Q: The target is a bacterial anti-sigma factor antagonist.

Target sequence: MFEIDFGEDGVIVVVGRLDAAEADRAQAFLDEVPGACVLDMQKLEYISSAGLGVLLKTHKRLTAVGSGLKMIKVSSHINDIFKYSGFDRLFEIETADD

Starting binder: SRKRRALAASLLDILSEIIEAVENGSVEVYKDLGVSDDLMRQMKEVKRETQELLEKNLPIPQEQIEKFKAVFADVVDLLIEDMKNSQ

A model of the two together, with the target as the first chain:
């Protein structure tokens, strides 16, 4: 199961498993967001390299116009994936415990 | 530990997919990234070592997690450089 949609205050809520099967749908959604993009990751359970690719492509597009991608409410497991994959060097990340 | 094993499995999946994407050009952000032959060999070695440990139900030492971090650091350096060139 995977869902991506706007929540409150323009924050985008990502739910479930962002894997290769869902990457195109996630990318299509994010491609329509023109400015600063904040992803609520609280309910994200899994992310694959295709999912990371979606985030990287989106971040690359947004930084080219002076914006960027921010992820909030990142779980400890997903944060460990970012930390040990080094993708935390690319993204602005705020953990759920804060 | 169970958490380290889960982390290793996740990192293995990510590394395996990046290797495939670099080799076949299937994912836009990874194609043409300029991964050297030496980095590719290192990535494949970490992949093979981790697969063997998981398949044989052997413990995942912290050193193995650090090997992921090392090869990923090189990949991320390339991604950061690519972002600068896209301005």
């Amino acid at each position: 199961m995977f869902e991506i949609d706007f929540g409150e205050d323009g924050v985008i809520v990502v739910v479930g498993r962002l894997d290769a099967a869902e990457a195109d749908r996630a990318q299509a959604f994010l491609d329509e967001v023109p400015g600063a993009c904040v992803l609520d990751m609280q309910k994200l359970e899994y992310i694959s390299s295709a999912g990371l690719g979606v985030l990287l492509k989106t971040h690359k597009r947004l930084t080219a116009v002076g914006s960027g991608l921010k992820m909030i409410k990142v779980s400890s497991h997903i944060n460990d994936i970012f930390k040990y994959s080094g993708f935390d060097r690319l993204f602005e990340i705020e953990t759920a415990d804060d | 530990s169970r958490k380290r094993r889960a982390l290793a499995a996740s990192l293995l999946d990510i590394l395996s997919e990046i290797i495939e994407a670099v080799e076949n050009g299937s994912v836009e952000v990874y194609k043409d990234l300029g991964v050297s032959d030496d980095l590719m060999r290192q990535m494949k070695e970490v992949k093979r070592e981790t697969q063997e440990l998981l398949e044989k139900n052997l413990p995942i030492p912290q050193e193995q997690i650090e090997k992921f971090k090392a090869v990923f650091a090189d990949v991320v350096d390339l991604l950061i450089e690519d972002m600068k060139n896209s301005q």

A: Every structure and binding effect described here is predicted by computation, not measured.

Q: What does D82->V do in the binder's third helix?

A: It scores about level with the start. The aspartate forms a salt bridge with target K60, which valine only grazes, so that charge pair seems dispensable. The start remains the baseline.

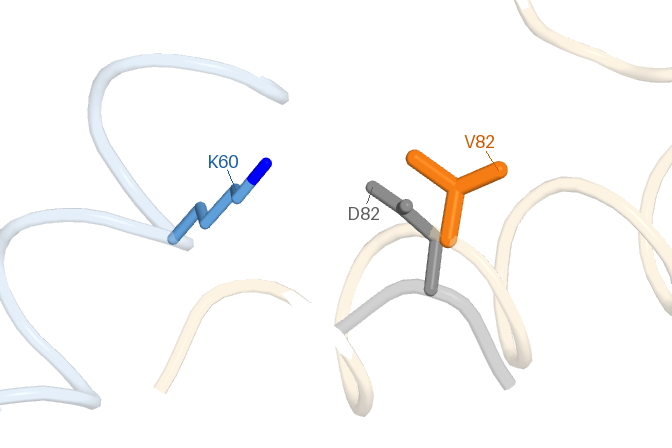
D82->V beside target K60, with the old side chain gray, the new one orange and the target residue blue. Each close-up shows one of several predicted models, with close polar atoms joined by dashes; some don't hold up in repeat predictions, and the text doesn't count them.

Q: And S10->L, in the first helix?

A: Predicted binding hardly changes, and serine stays. Both side chains rest against target I81, so extra hydrophobic bulk appears to offer little here.

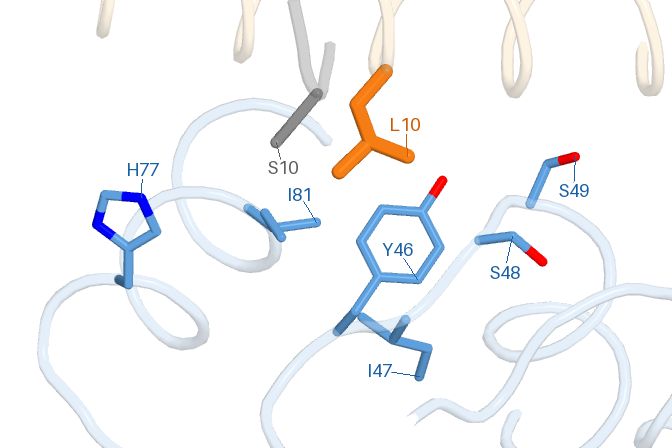
S10->L with target Y46, H77 and I81 among the surrounding residues.

Q: How about D13->M, a turn further along?

A: This design ties with the baseline and is set aside. Methionine lies against target Y46, which aspartate scarcely reaches, but the closer contact brings no clear benefit.

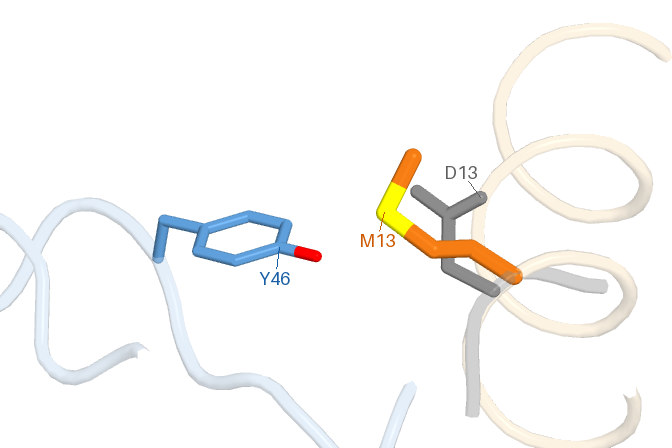
D13->M beside target Y46.

Q: What comes of K69->R in the third helix?

A: It scores much the same, so lysine stays. Either side chain leans on target Y84. Arginine also brings its positive charge near that of target K83, with no evident net cost.

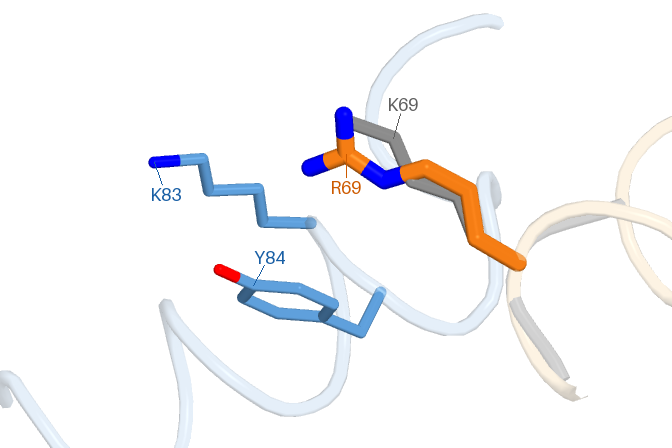
K69->R with target K83 and Y84.

Q: What about A6->R, early in the first helix?

A: The design is expected to be a stronger binder and becomes the baseline. Alanine has no lasting contact with the target, whereas arginine reaches target H77. Elsewhere, binder Q62 gains a hydrogen bond to target Y84. The longer side chain probably helps by extending the interface.

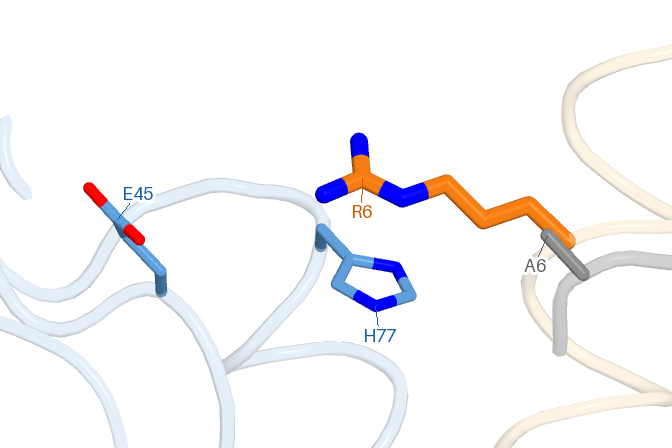
A6->R with target E45 and H77.

Q: With R6 in place, how does L11->F fare in the same helix?

A: It scores below the baseline, so leucine stays. Phenylalanine keeps leucine's contact with target Y84 and adds target I81, but binder Q62 and I65 both lose hold of Y84. The larger ring may disturb the fit around that tyrosine.

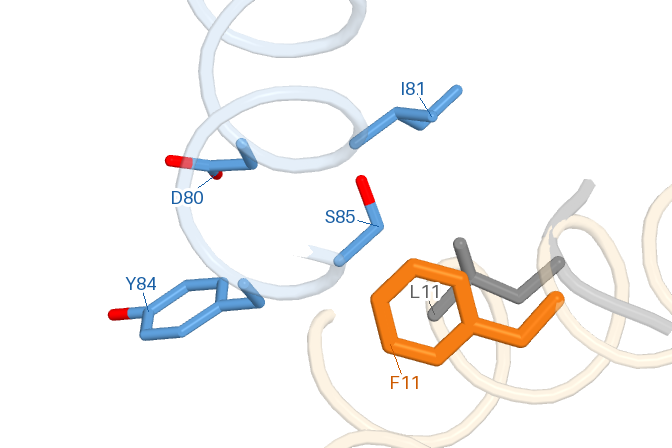
L11->F with target D80, I81, Y84 and S85.

Q: And E17->P, later in that helix?

A: A weaker binder is expected, and the edit is dropped. Glutamate hydrogen-bonds to target S49, including its backbone, while proline only brushes it. Losing those bonds is a plausible cause, as is proline's tendency to distort helices.

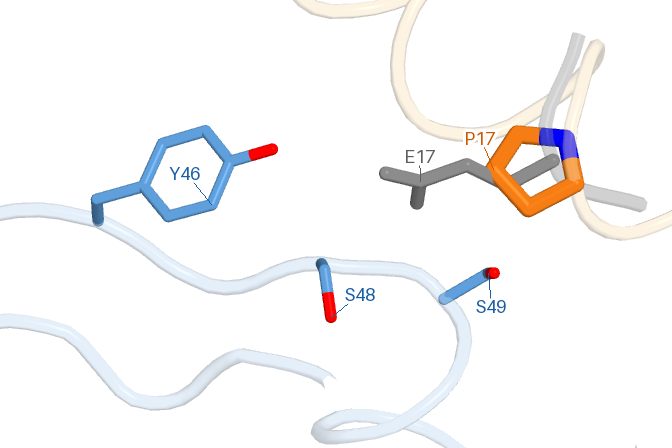
E17->P with target Y46, S48 and S49.

Q: Back in the third helix, what does K69->S do?

A: There is no appreciable change, and the baseline stands. Serine gives up most of lysine's contact with target Y84, suggesting that a long side chain here contributes little.

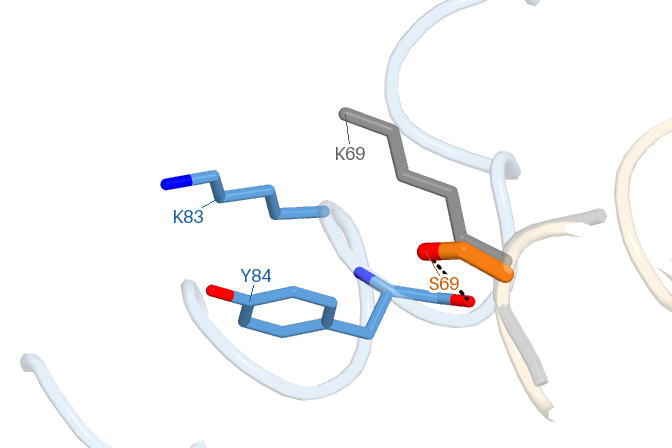
K69->S with target K83 and Y84.

Q: And next door, F68->L?

A: The two designs score alike, so phenylalanine is retained. It only skims target Y84, and leucine makes no consistent target contact, which fits a position on the fringe of the interface.

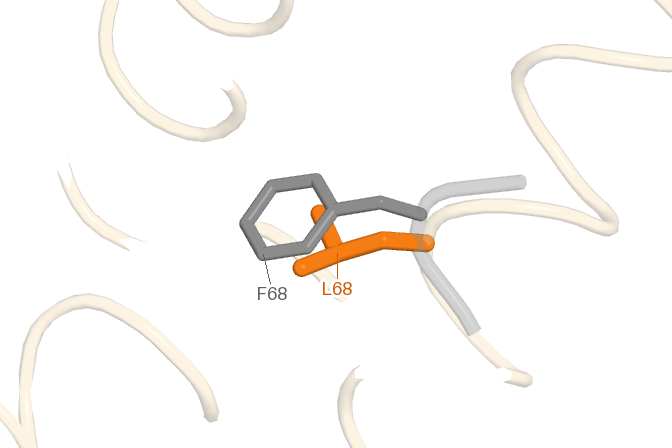
F68->L, with no target residue near enough to be drawn.

Q: What happens with S10->D in the first helix?

A: It scores above the baseline and is carried forward. Like serine in the baseline, aspartate hydrogen-bonds to target H77 and touches I81, but it also meets target Y46. Binder R6 gains hydrogen bonds to target H77 and the backbone of E45. Since leucine makes no difference before R6 is present, the carboxylate may help by organizing this polar cluster with the arginine.

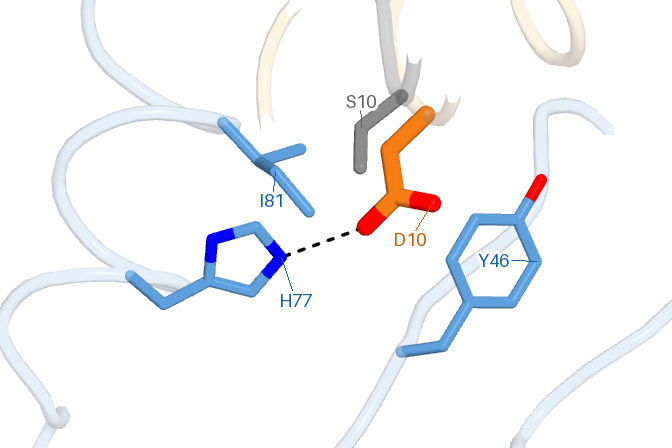
S10->D with target Y46, H77 and I81.

Q: Suppose I18->H in the first helix comes with I65->L and K69->N in the third, and S86->Y in the tail?

A: The combination is expected to be a stronger binder and becomes the baseline. H18 adds a hydrogen bond to target S49, which isoleucine simply rests against, though binder E17 loses one there. L65 and N69 maintain contact with target Y84, and N69 also hydrogen-bonds to the backbone of target K83 and Y84. Y86 gives up serine's bond to target K60. The new hydrogen bonds may explain the gain, but no single edit can take the credit.

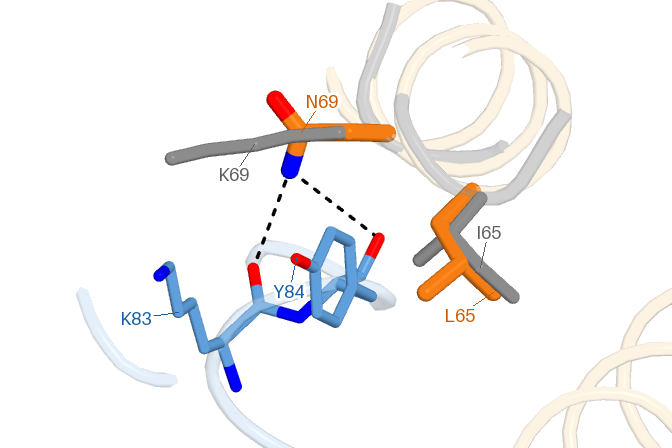
K69->N and I65->L with target K83 and Y84.

Q: How about D10->T and L11->A in the first helix, with L65->F and V76->S in the third?

A: This design scores far below the baseline and is discarded. T10 loses aspartate's hydrogen bond to target H77, and binder R6 and L7 let go of that histidine too. A11 still touches target Y84, but F65 hardly does. S76 trades valine's packing against target G86, F87 and L90 for a bond to the G86 backbone. Several patches suffer at once, so the blame cannot be apportioned.

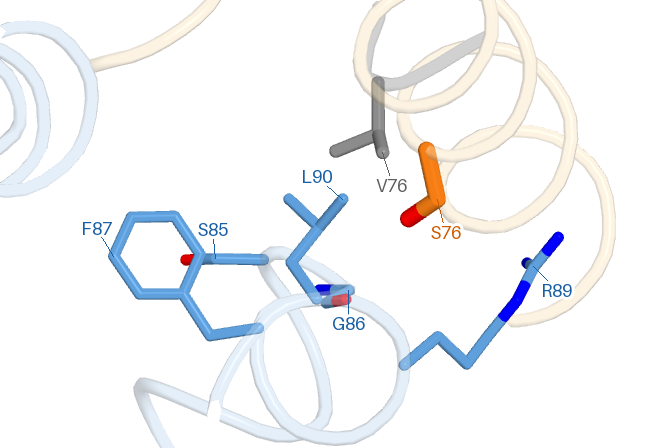
V76->S with target S85, G86, F87, R89 and L90.

Q: What does L79->Y do alone, late in the third helix?

A: It is expected to make a weaker binder, so leucine stays. Leucine sits against target L56 and F87. Tyrosine keeps L56, exchanges F87 for L90, and hydrogen-bonds to target H59 and the L56 backbone. Despite those bonds, a larger, more polar ring seems to suit this hydrophobic patch less well.

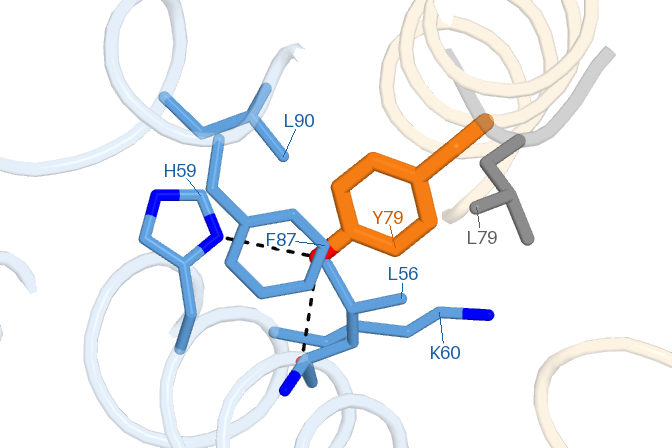
L79->Y with target L56, H59, K60, F87 and L90.

Q: What about D13->T in the first helix, Y30->K in the following loop, and L65->A and E66->M in the third helix?

A: Together they score far below the baseline, and none is kept. Y30 lies against target S49 and bonds to its backbone, whereas lysine finds no stable contact. Binder H18 also loses S49. T13 remains marginal at target Y46, A65 still meets target Y84, and M66 engages it more than glutamate does. Disruption around S49 is a likely cause, though the edits are not separated.

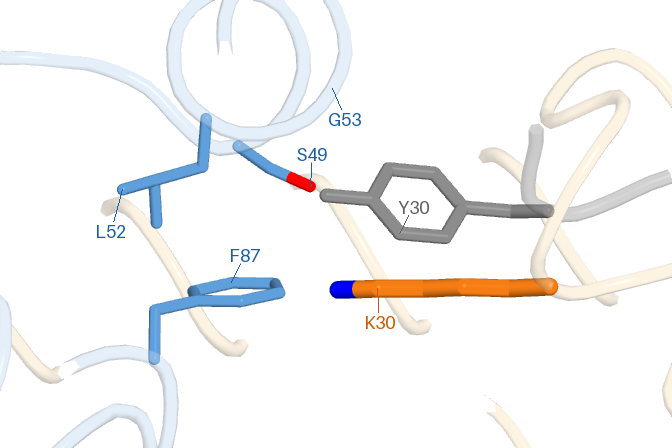
Y30->K with target S49, L52, G53 and F87.

Q: And L7->Y, E17->S and H18->L in the first helix, plus V76->Y in the third?

A: A much weaker binder is expected, so the baseline holds. Y7 gains a hydrogen bond to target D80 but leaves I81, and Y76 gains one to target R89 but leaves F87. S17 and the backbone of L18 bond to target S49, yet neither residue packs against it as before. Binder D10 and I14 also lose target Y46. The new bonds may not repay the lost packing, but each edit's share is unknown.

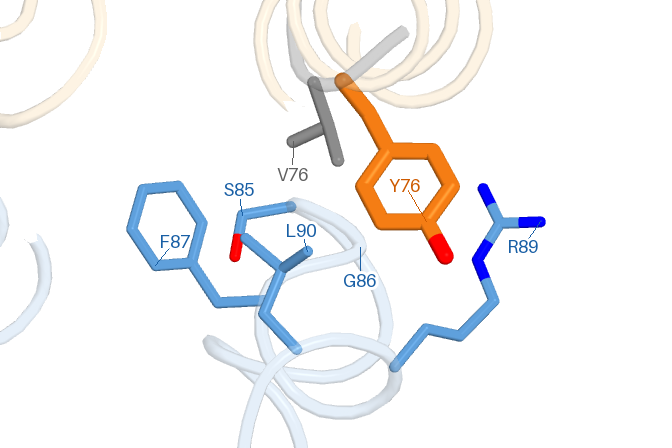
V76->Y with target S85, G86, F87, R89 and L90.

Q: How does V76->N fare by itself?

A: It scores below the baseline and is dropped. Asparagine keeps target F87 and hydrogen-bonds to the backbone of target S85, but loses valine's contacts with G86 and L90. This spot appears to prefer a compact nonpolar side chain, consistent with the designs carrying serine or tyrosine here.

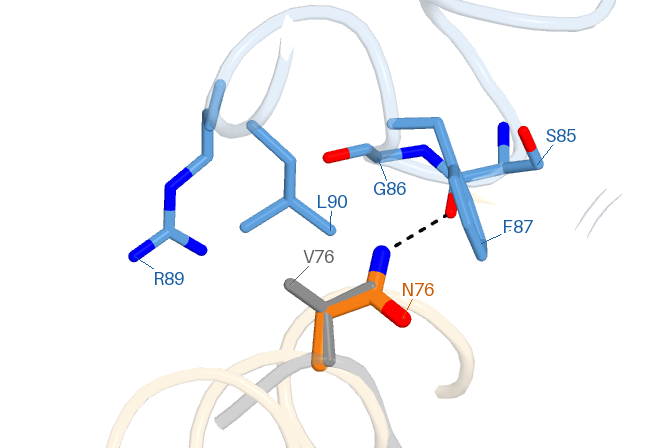
V76->N with target S85, G86, F87, R89 and L90.

Q: And L79->G, one turn along?

A: The design is expected to be a weaker binder, and leucine again stays. Without a side chain, the contacts with target L56 and F87 disappear, and glycine may also loosen the helix. Taken with tyrosine, this suggests a preference for a medium-sized hydrophobic residue.

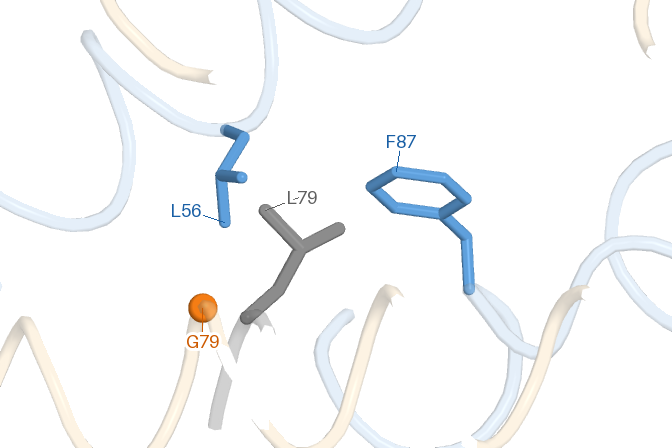
L79->G with target L56 and F87.

Q: What of E17->K in the first helix, with L65->R, N69->Y and I80->W in the third?

A: It scores far below the baseline and is not kept. In the baseline, E17 bonds to the backbone of target S49, L65 and N69 engage target Y84, and I80 touches target L90. The edited binder cannot be placed reliably on the target, so there are no new contacts to explain the result.

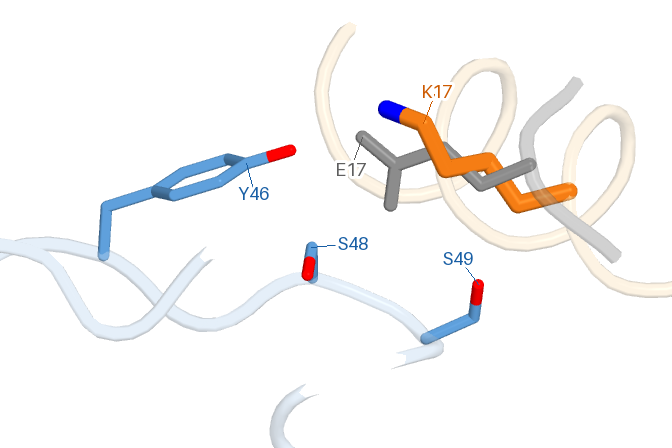
E17->K with target Y46, S48 and S49.

Q: Which design is best overall?

A: The one carrying A6->R, S10->D, I18->H, I65->L, K69->N and S86->Y. It scores far above the start, and its interface is predicted with confidence.

Its sequence: SRKRRRLAADLLDILSEHIEAVENGSVEVYKDLGVSDDLMRQMKEVKRETQELLEKNLPIPQEQLEKFNAVFADVVDLLIEDMKNYQ

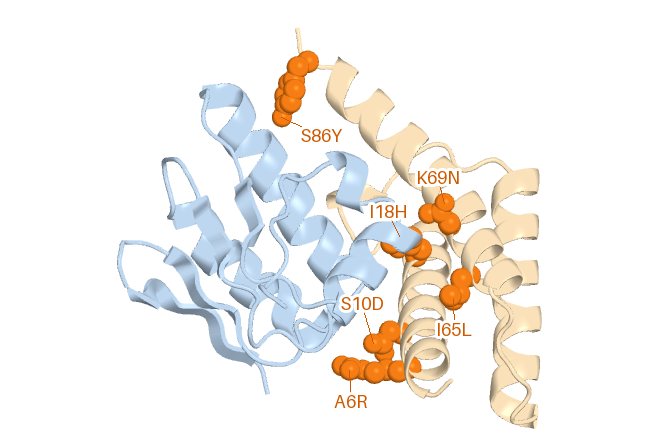
The whole final complex, with the target pale blue, the binder pale orange and side chains that differ from the start as orange spheres.

Q: So what does this target want from a binder?

A: The predictions favor nonpolar packing bordered by well-placed polar groups. Around target H77, they favor a long arginine at binder position 6 and a short, acidic aspartate at 10, each supported by a single edit. Target S49 is held by binder I14, E17, H18 and Y30, which combine packing with hydrogen bonds. Target Y84 is surrounded by binder L7, L11, L65 and F72, with hydrogen bonds from Q62 and N69, though most of these roles rest on modelled contacts rather than isolated edits. Against target L56, F87 and L90, modestly sized aliphatic side chains are favored, with valine at binder position 76 and leucine at 79.

The single edits at binder positions 13, 68, 69 and 82 make little difference. The predictions disfavor phenylalanine at 11, proline at 17, glycine at 79, and polar replacements at 76 or 79, even when these add hydrogen bonds.